Designing a nanobody against a phage DNA packaging protein

The target, a phage DNA packaging protein or possibly one domain of it: MPDYAFYRESYLGEDIPEAQFPRFLRRAEAELARMRDVYAVAPRPGLDPDNAEAMALCAIADAVYEFAQEDEARGLSGMTVGSVSESYTAPPELCATTLALRAAHYRHEAGYYLQIGRWLPHA

The starting nanobody, numbered sequentially along the chain, as is the target: QVQLQESGGGLVQAGGSLRLSCAGSGRTSGIDIVAWFRQAPGKEREFVSSIRTSNNFTVYRDSVKGRFTIARDNAANAVYLQMNSLKPEDTAVYYCAARDSRRDESYWGQGTQVTVSS

This is the structural model for those sequences.
């Protein structure tokens, strides 16, 4: 697992504050775990396997952090009643589309370090 | 084409152990990753563990890490899942899957039932 020193010194991450890094790393771990349910995920050939996964987690954590910042900004600008339930007013297909695009983005970022292929269902 | 056959499932008490085997036959030389998945009734199939054939790099689902061990026996053309300290929540049908990334092909076994009683 990458720690904050790895994020800063090996991955060269600049966006996530130290106090928040464990939270966004846990979110990145969850996203990678979700990928494994659908995709065959392995370190790219020629990379150190332990470093490749740590780099991928940092890249996903950065992406999750950026979306969280965008969501907070959108929530502040879009609030009419100051509710945490702002998402209840959004059409379901817009929410589903946003989630699918974010998942694809996480796969793209992880793909710099990991080889990702789709598992097919039973033939 | 590759055929996979799981074995080693059964009924076991909580805290017990089982060893699953996934035997491969056919054109297995192109297989680059082998994985175990599981599916409990009414749930989606979930990843359990994988092993990369080129360097034996292993990955485990967090909930099984430290309890399950995946290993490959190239001479036997088989992959094993050693399951220790079993819990009722490990009850599922366990599937072996293999992937040939160069051909963009994946193969699945028929599954083996694991039942852990409390």
């Amino acid at each position: 697992m990458p720690d904050y020193a790895f994020y800063r010194e090996s991955y060269l991450g600049e966006d996530i504050p130290e106090a928040q890094f464990p939270r966004f790393l846990r979110r990145a771990e969850a996203e990678l775990a979700r990928m494994r349910d659908v995709y065959a995920v392995a370190p790219r050939p020629g990379l150190d396997p332990d470093n490749a996964e740590a780099m991928a987690l940092c890249a996903i954590a950065d992406a999750v952090y950026e979306f969280a910042q965008e969501d907070e900004a959108r929530g502040l600008s879009g609030m009419t009643v100051g509710s945490v339930s702002e998402s209840y007013t959004a059409p379901p297909e817009l929410c589903a589309t946003t989630l699918a695009l974010r998942a694809a983005h996480y796969r793209h970022e992880a793909g710099y370090y990991l080889q990702i292929g789709r598992w097919l269902p039973h033939a | 084409q590759v055929q996979l056959q799981e074995s080693g499932g059964g009924l076991v008490q909580a805290g017990g152990s089982l060893r699953l085997s996934c035997a491969g036959s056919g054109r297995t030389s192109g297989i680059d990753i082998v994985a175990w998945f599981r599916q409990a009734p009414g749930k989606e199939r979930e990843f359990v563990s994988s092993i990369r054939t080129s360097n034996n790099f292993t990955v485990y689902r967090d909930s099984v890490k430290g309890r399950f061990t995946i290993a490959r026996d190239n001479a036997a053309n088989a992959v094993y899942l050693q399951m220790n300290s079993l819990k009722p929540e490990d009850t599922a049908v366990y599937y072996c899957a293999a992937r040939d990334s160069r051909r963009d092909e994946s193969y699945w076994g028929q599954g083996t039932q694991v039942t852990v009683s409390s």

All structures and outcomes here come from computational predictions assessed at the binding interface, and none is measured.

The first variant, F57Y+S101N+S106L, ranks worse than the starting design, which serves as the template. It adds a hydroxyl in CDR2, and an amide and a hydrophobic side chain in CDR3. Neither design is placed reliably on the target, so no contacts can explain the difference.

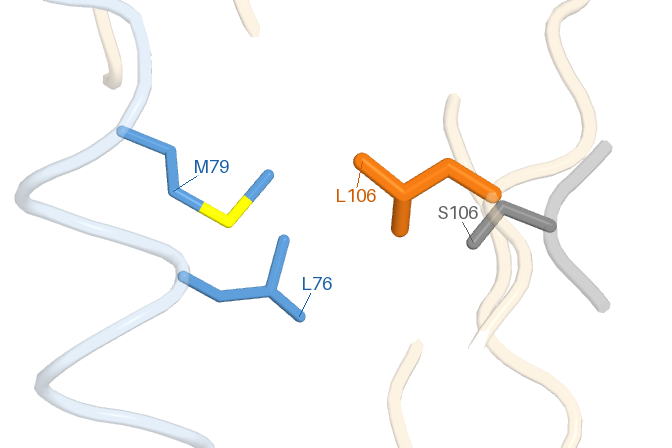
S106L by target L76 and M79, with the old binder laid onto the new pose; close-ups show old side chains gray, new ones orange and target residues blue. Here and below, any dashes link polar atoms that lie close in one sampled model; the text follows the consensus of the predictions, so the two can differ.

R52D is also predicted to bind worse. It turns a long, positive CDR2 side chain into a short, negative one, and the binding position remains uncertain.

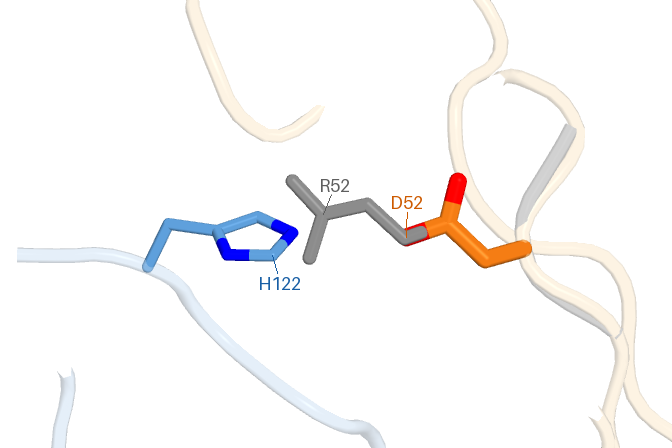
R52D by target H122, with the old binder laid onto the new pose.

The calculation disfavors F57V+V59W+A98K. This variant moves aromatic bulk along CDR2 and adds a positive charge to CDR3, without producing a trustworthy complex.

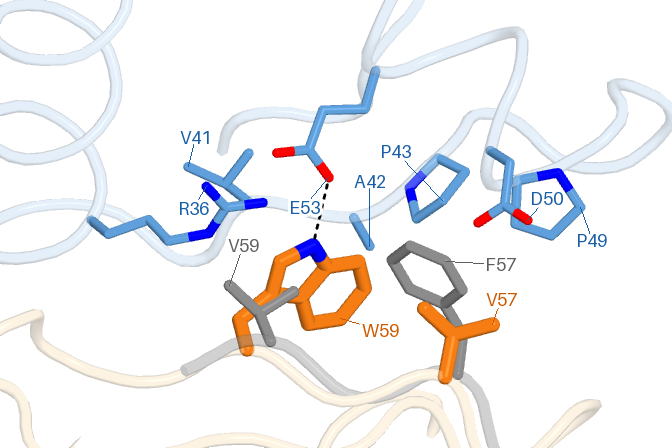
V59W and F57V with target R36, V41 to P43, P49, D50 and E53.

F57L+S106T ranks below the template. Leucine keeps CDR2 position 57 hydrophobic and threonine keeps the hydroxyl in CDR3, but these mild changes leave the placement unresolved.

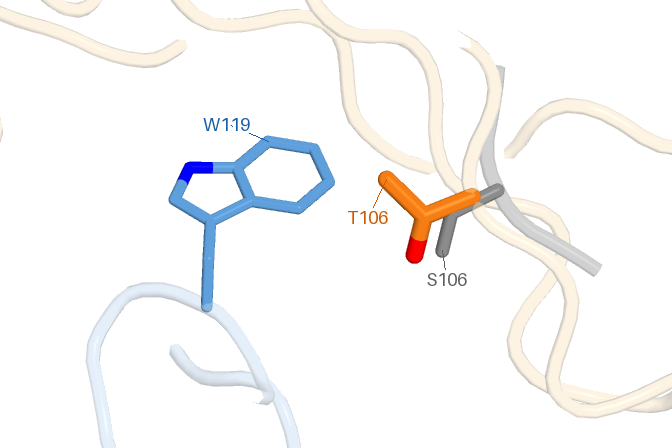
S106T by target W119, with the old binder laid onto the new pose.

R52E+A97L is predicted to be deleterious. It pairs another charge reversal in CDR2 with a bulkier residue at the base of CDR3. Again there is no dependable interface to interpret, and the starting design remains the template.

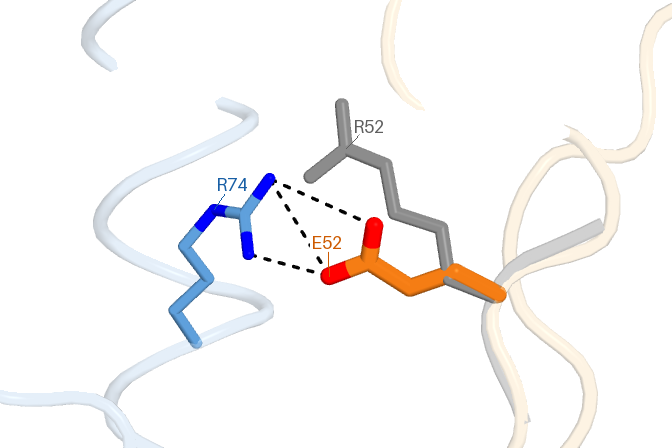
R52E by target R74, with the old binder laid onto the new pose.

N56G+R99Y+S101H ranks far better and becomes the template. The nanobody now has a well-defined position. In CDR3, Y99 lies against target A40, G117, R118 and W119 and hydrogen-bonds to the backbone of R118. Its neighbor H101 touches target A40 and Q115 and hydrogen-bonds to the backbone of A40. G56, in CDR2, makes no lasting contact.

Tyrosine and histidine each combine a flat ring with a polar group. That plausibly suits these target strands, where small alanine and glycine residues let a ring approach the backbone. Because the changes arrive together, none can take the credit alone.

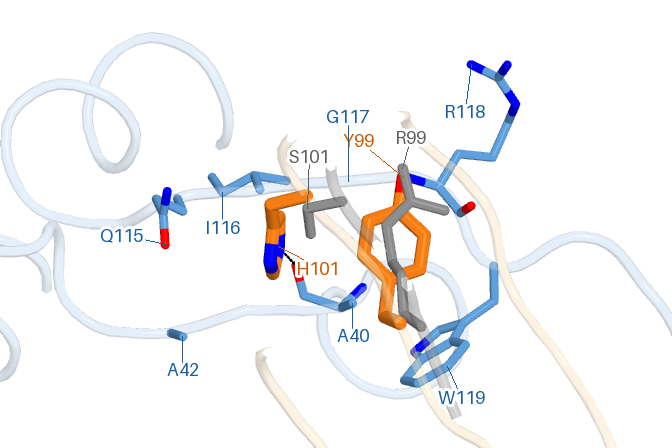
R99Y and S101H with target A40, A42 and Q115 to W119.

A35S+Y99R is predicted to bind much worse, and the defined placement disappears. In the template, A35 of CDR1 and Y99 both rest against target W119. Serine adds polarity beside that tryptophan, while arginine replaces a rigid ring with a flexible, charged chain. Either could disturb the packing.

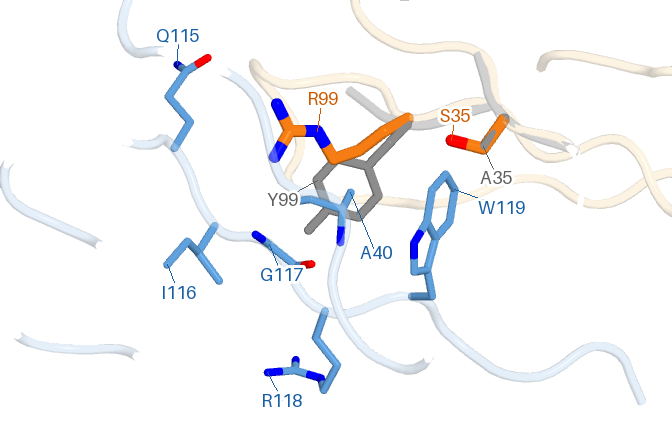
Y99R and A35S with target A40 and Q115 to W119, the variant laid onto the earlier pose.

D104G is strongly disfavored and likewise leaves no reliable complex. D104 has no persistent contact with the target, so the contacts do not explain this. The aspartate may help shape CDR3, or glycine may make the loop too flexible.

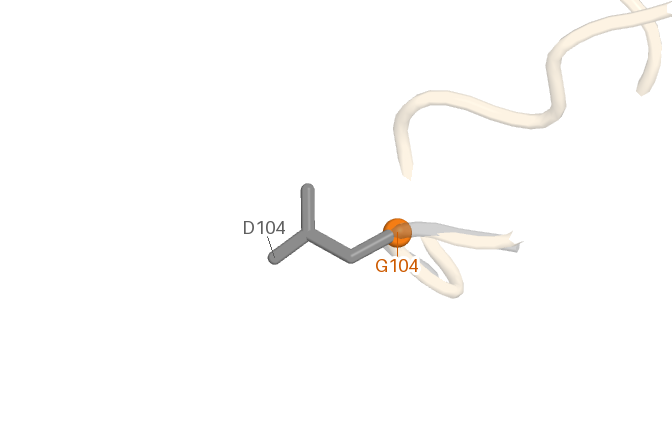
D104G laid onto the earlier pose, with no target residue close enough to draw.

I33D+F57V+S106T ranks far worse, with no credible placement. In the template, I33 of CDR1 grazes target A40, V41, A42 and W119, a nonpolar setting that probably suits aspartate poorly. The binder's F57 covers target P43, P49, D50 and E53, a span valine is unlikely to match. Its S106 sits against target W119 and hydrogen-bonds to the backbone of L120, where threonine's extra methyl might crowd it. The variant cannot separate these possibilities.

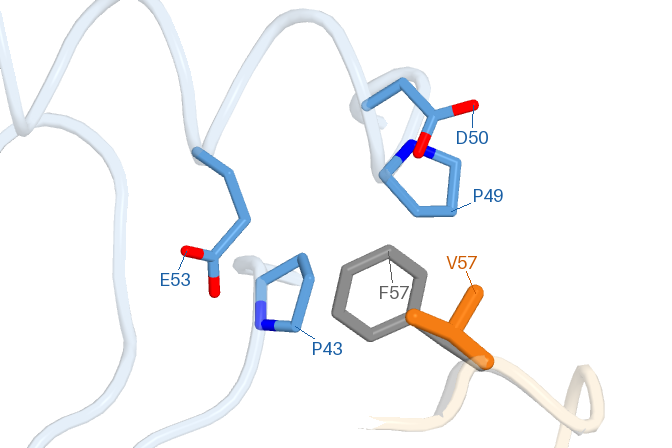
F57V with target P43, P49, D50 and E53, the variant laid onto the earlier pose.

I33Y alone is predicted to be highly deleterious. The isoleucine's light contact with target A40 to A42 and W119 might suggest room to grow, yet with tyrosine the nanobody no longer docks convincingly. The space is probably too narrow for a ring.

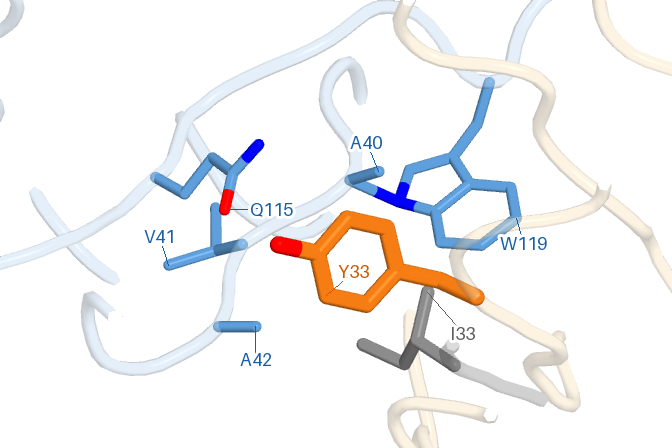
I33Y with target A40 to A42, Q115 and W119.

S54A+R102G is favored by the calculation and becomes the template. Neither position, in CDR2 and CDR3 respectively, touches the target consistently before or after, and the binder's F57 even loses contact with target D50. The contacts do not account for the gain, which may reflect loop shape or the removal of a charge.

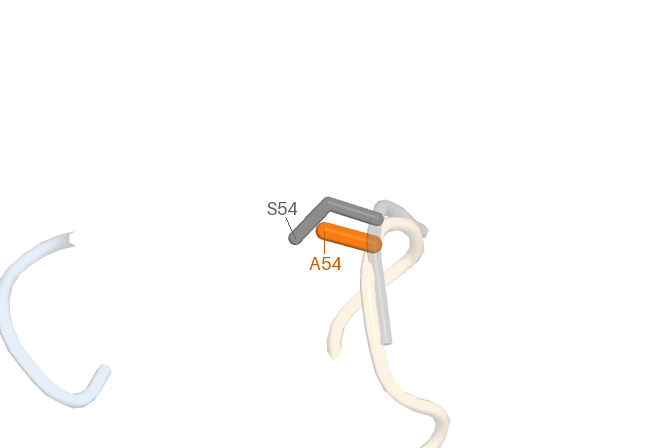
S54A, with no target residue close enough to draw.

R52K+F57L+A97D is predicted to bind far worse, and its placement is uncertain. The template's R52 lies along target A42 and P43 and hydrogen-bonds to the P43 backbone, while its F57 meets target P43 and P49 and its A97 meets target W119. Lysine keeps the charge, but leucine gives up a flat face against the prolines, and aspartate brings a carboxylate to the tryptophan. Burying that charge could be costly, though it is not tested alone.

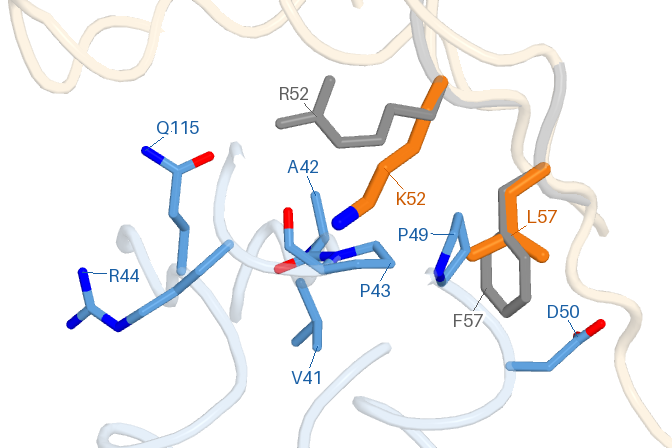
R52K and F57L with target V41 to R44, P49, D50 and Q115, the variant laid onto the earlier pose.

R52V ranks better and is carried forward. Valine only brushes target A42 and P43 and cannot make arginine's hydrogen bond, and the binder's Y99 also loses its bond to the target R118 backbone. In exchange, the binder's F57 regains target D50 and its framework Y95 reaches target H122. A compact, uncharged residue may let the surrounding interface settle more closely, which would be compatible with the poorer rankings of variants carrying aspartate, glutamate or lysine here.

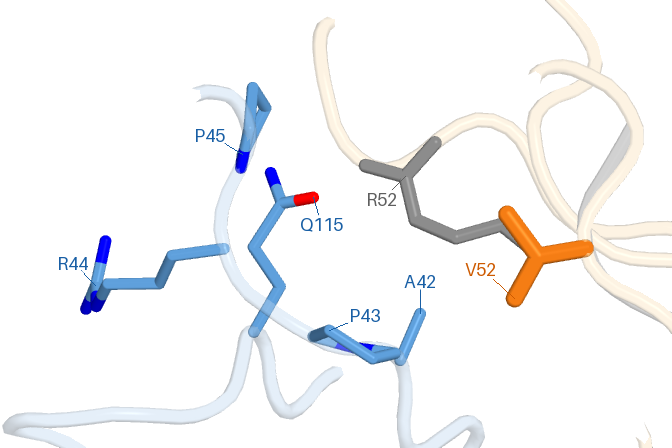
R52V with target A42 to P45 and Q115.

Y99R, now on its own, is predicted to bind worse, though the complex holds. Arginine still touches target A40, G117 and W119 and hydrogen-bonds to the R118 backbone, but lacks tyrosine's packing against R118. The binder's S106 and W108 shift their hydrogen bonds from the backbone of target L120 to those of R118 and W119, respectively, and its Y95 loses target H122. The ring thus seems to help keep the target's tail aligned. The larger drop with A35S+Y99R could reflect either the serine or the earlier template.

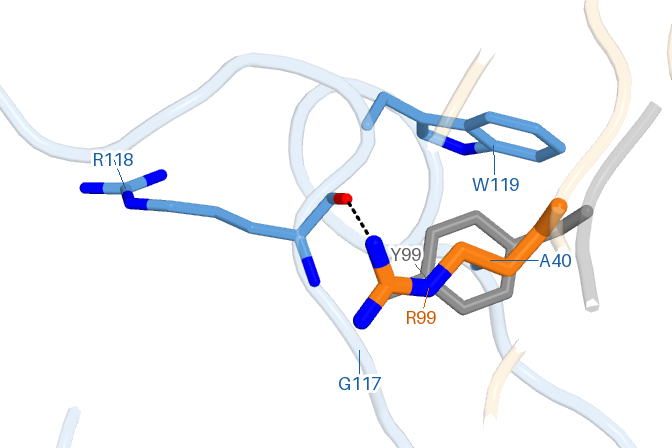
Y99R with target A40, G117, R118 and W119.

F57Y is predicted to be about neutral, so the template stays. The ring keeps its contacts with target P43, P49 and D50, and packing against E53 gives way to a hydrogen bond. The binder's Y99 also recovers its bond to the target R118 backbone. These bonds bring no clear gain, perhaps because they replace similar bonds to water.

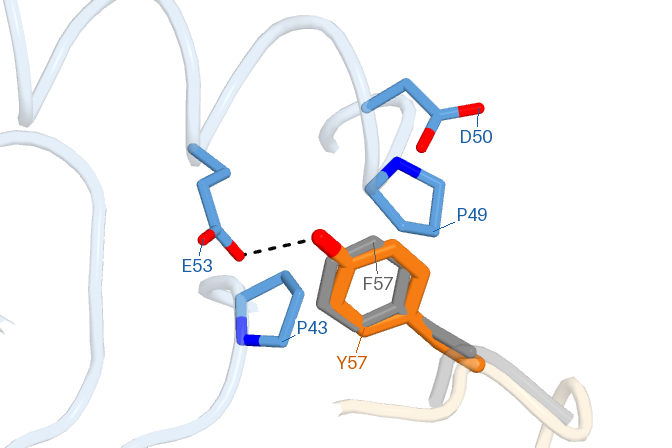
F57Y with target P43, P49, D50 and E53.

The best design carries R52V+S54A+N56G+R99Y+S101H+R102G. It ranks far better than the start and has a confidently predicted interface.

Its sequence is: QVQLQESGGGLVQAGGSLRLSCAGSGRTSGIDIVAWFRQAPGKEREFVSSIVTANGFTVYRDSVKGRFTIARDNAANAVYLQMNSLKPEDTAVYYCAAYDHGRDESYWGQGTQVTVSS

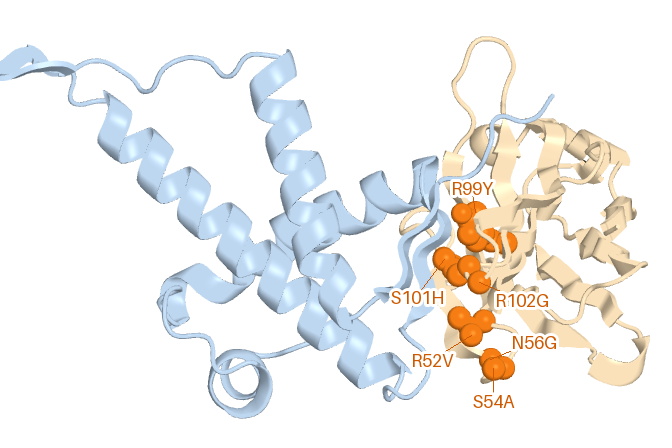
The final complex, with the target pale blue, the binder pale orange and side chains that differ from the start as orange spheres.

The predictions favor a binder that surrounds target W119 and hydrogen-bonds to nearby backbone. The binder's small A35, A97 and S106 and aromatic F37, Y99 and W108 all pack against that tryptophan. In CDR3, tyrosine is preferred to arginine at 99, and H101 binds the backbone of target A40 while touching Q115 and I116. Along the target's tail, the binder's S106 and W108 bond to the L120 backbone, and its Y95, W108 and G109 engage H122.

In CDR2, the calculation favors compact valine at 52 and accepts phenylalanine or tyrosine at 57, over target P43, P49, D50 and E53. The binder's V59 and framework F47 rest on target R36, while target D37 meets its F37 and F47 and forms a salt bridge with its R61. These contacts are not tested by changes in the docked design.

The clearest predicted changes to avoid are tyrosine at binder position 33, glycine at 104 and arginine at 99. Polar or charged replacements at 33, 35 and 97, threonine at 106 and loss of the ring at 57 are also suspect, although they are disfavored only in combination with other changes.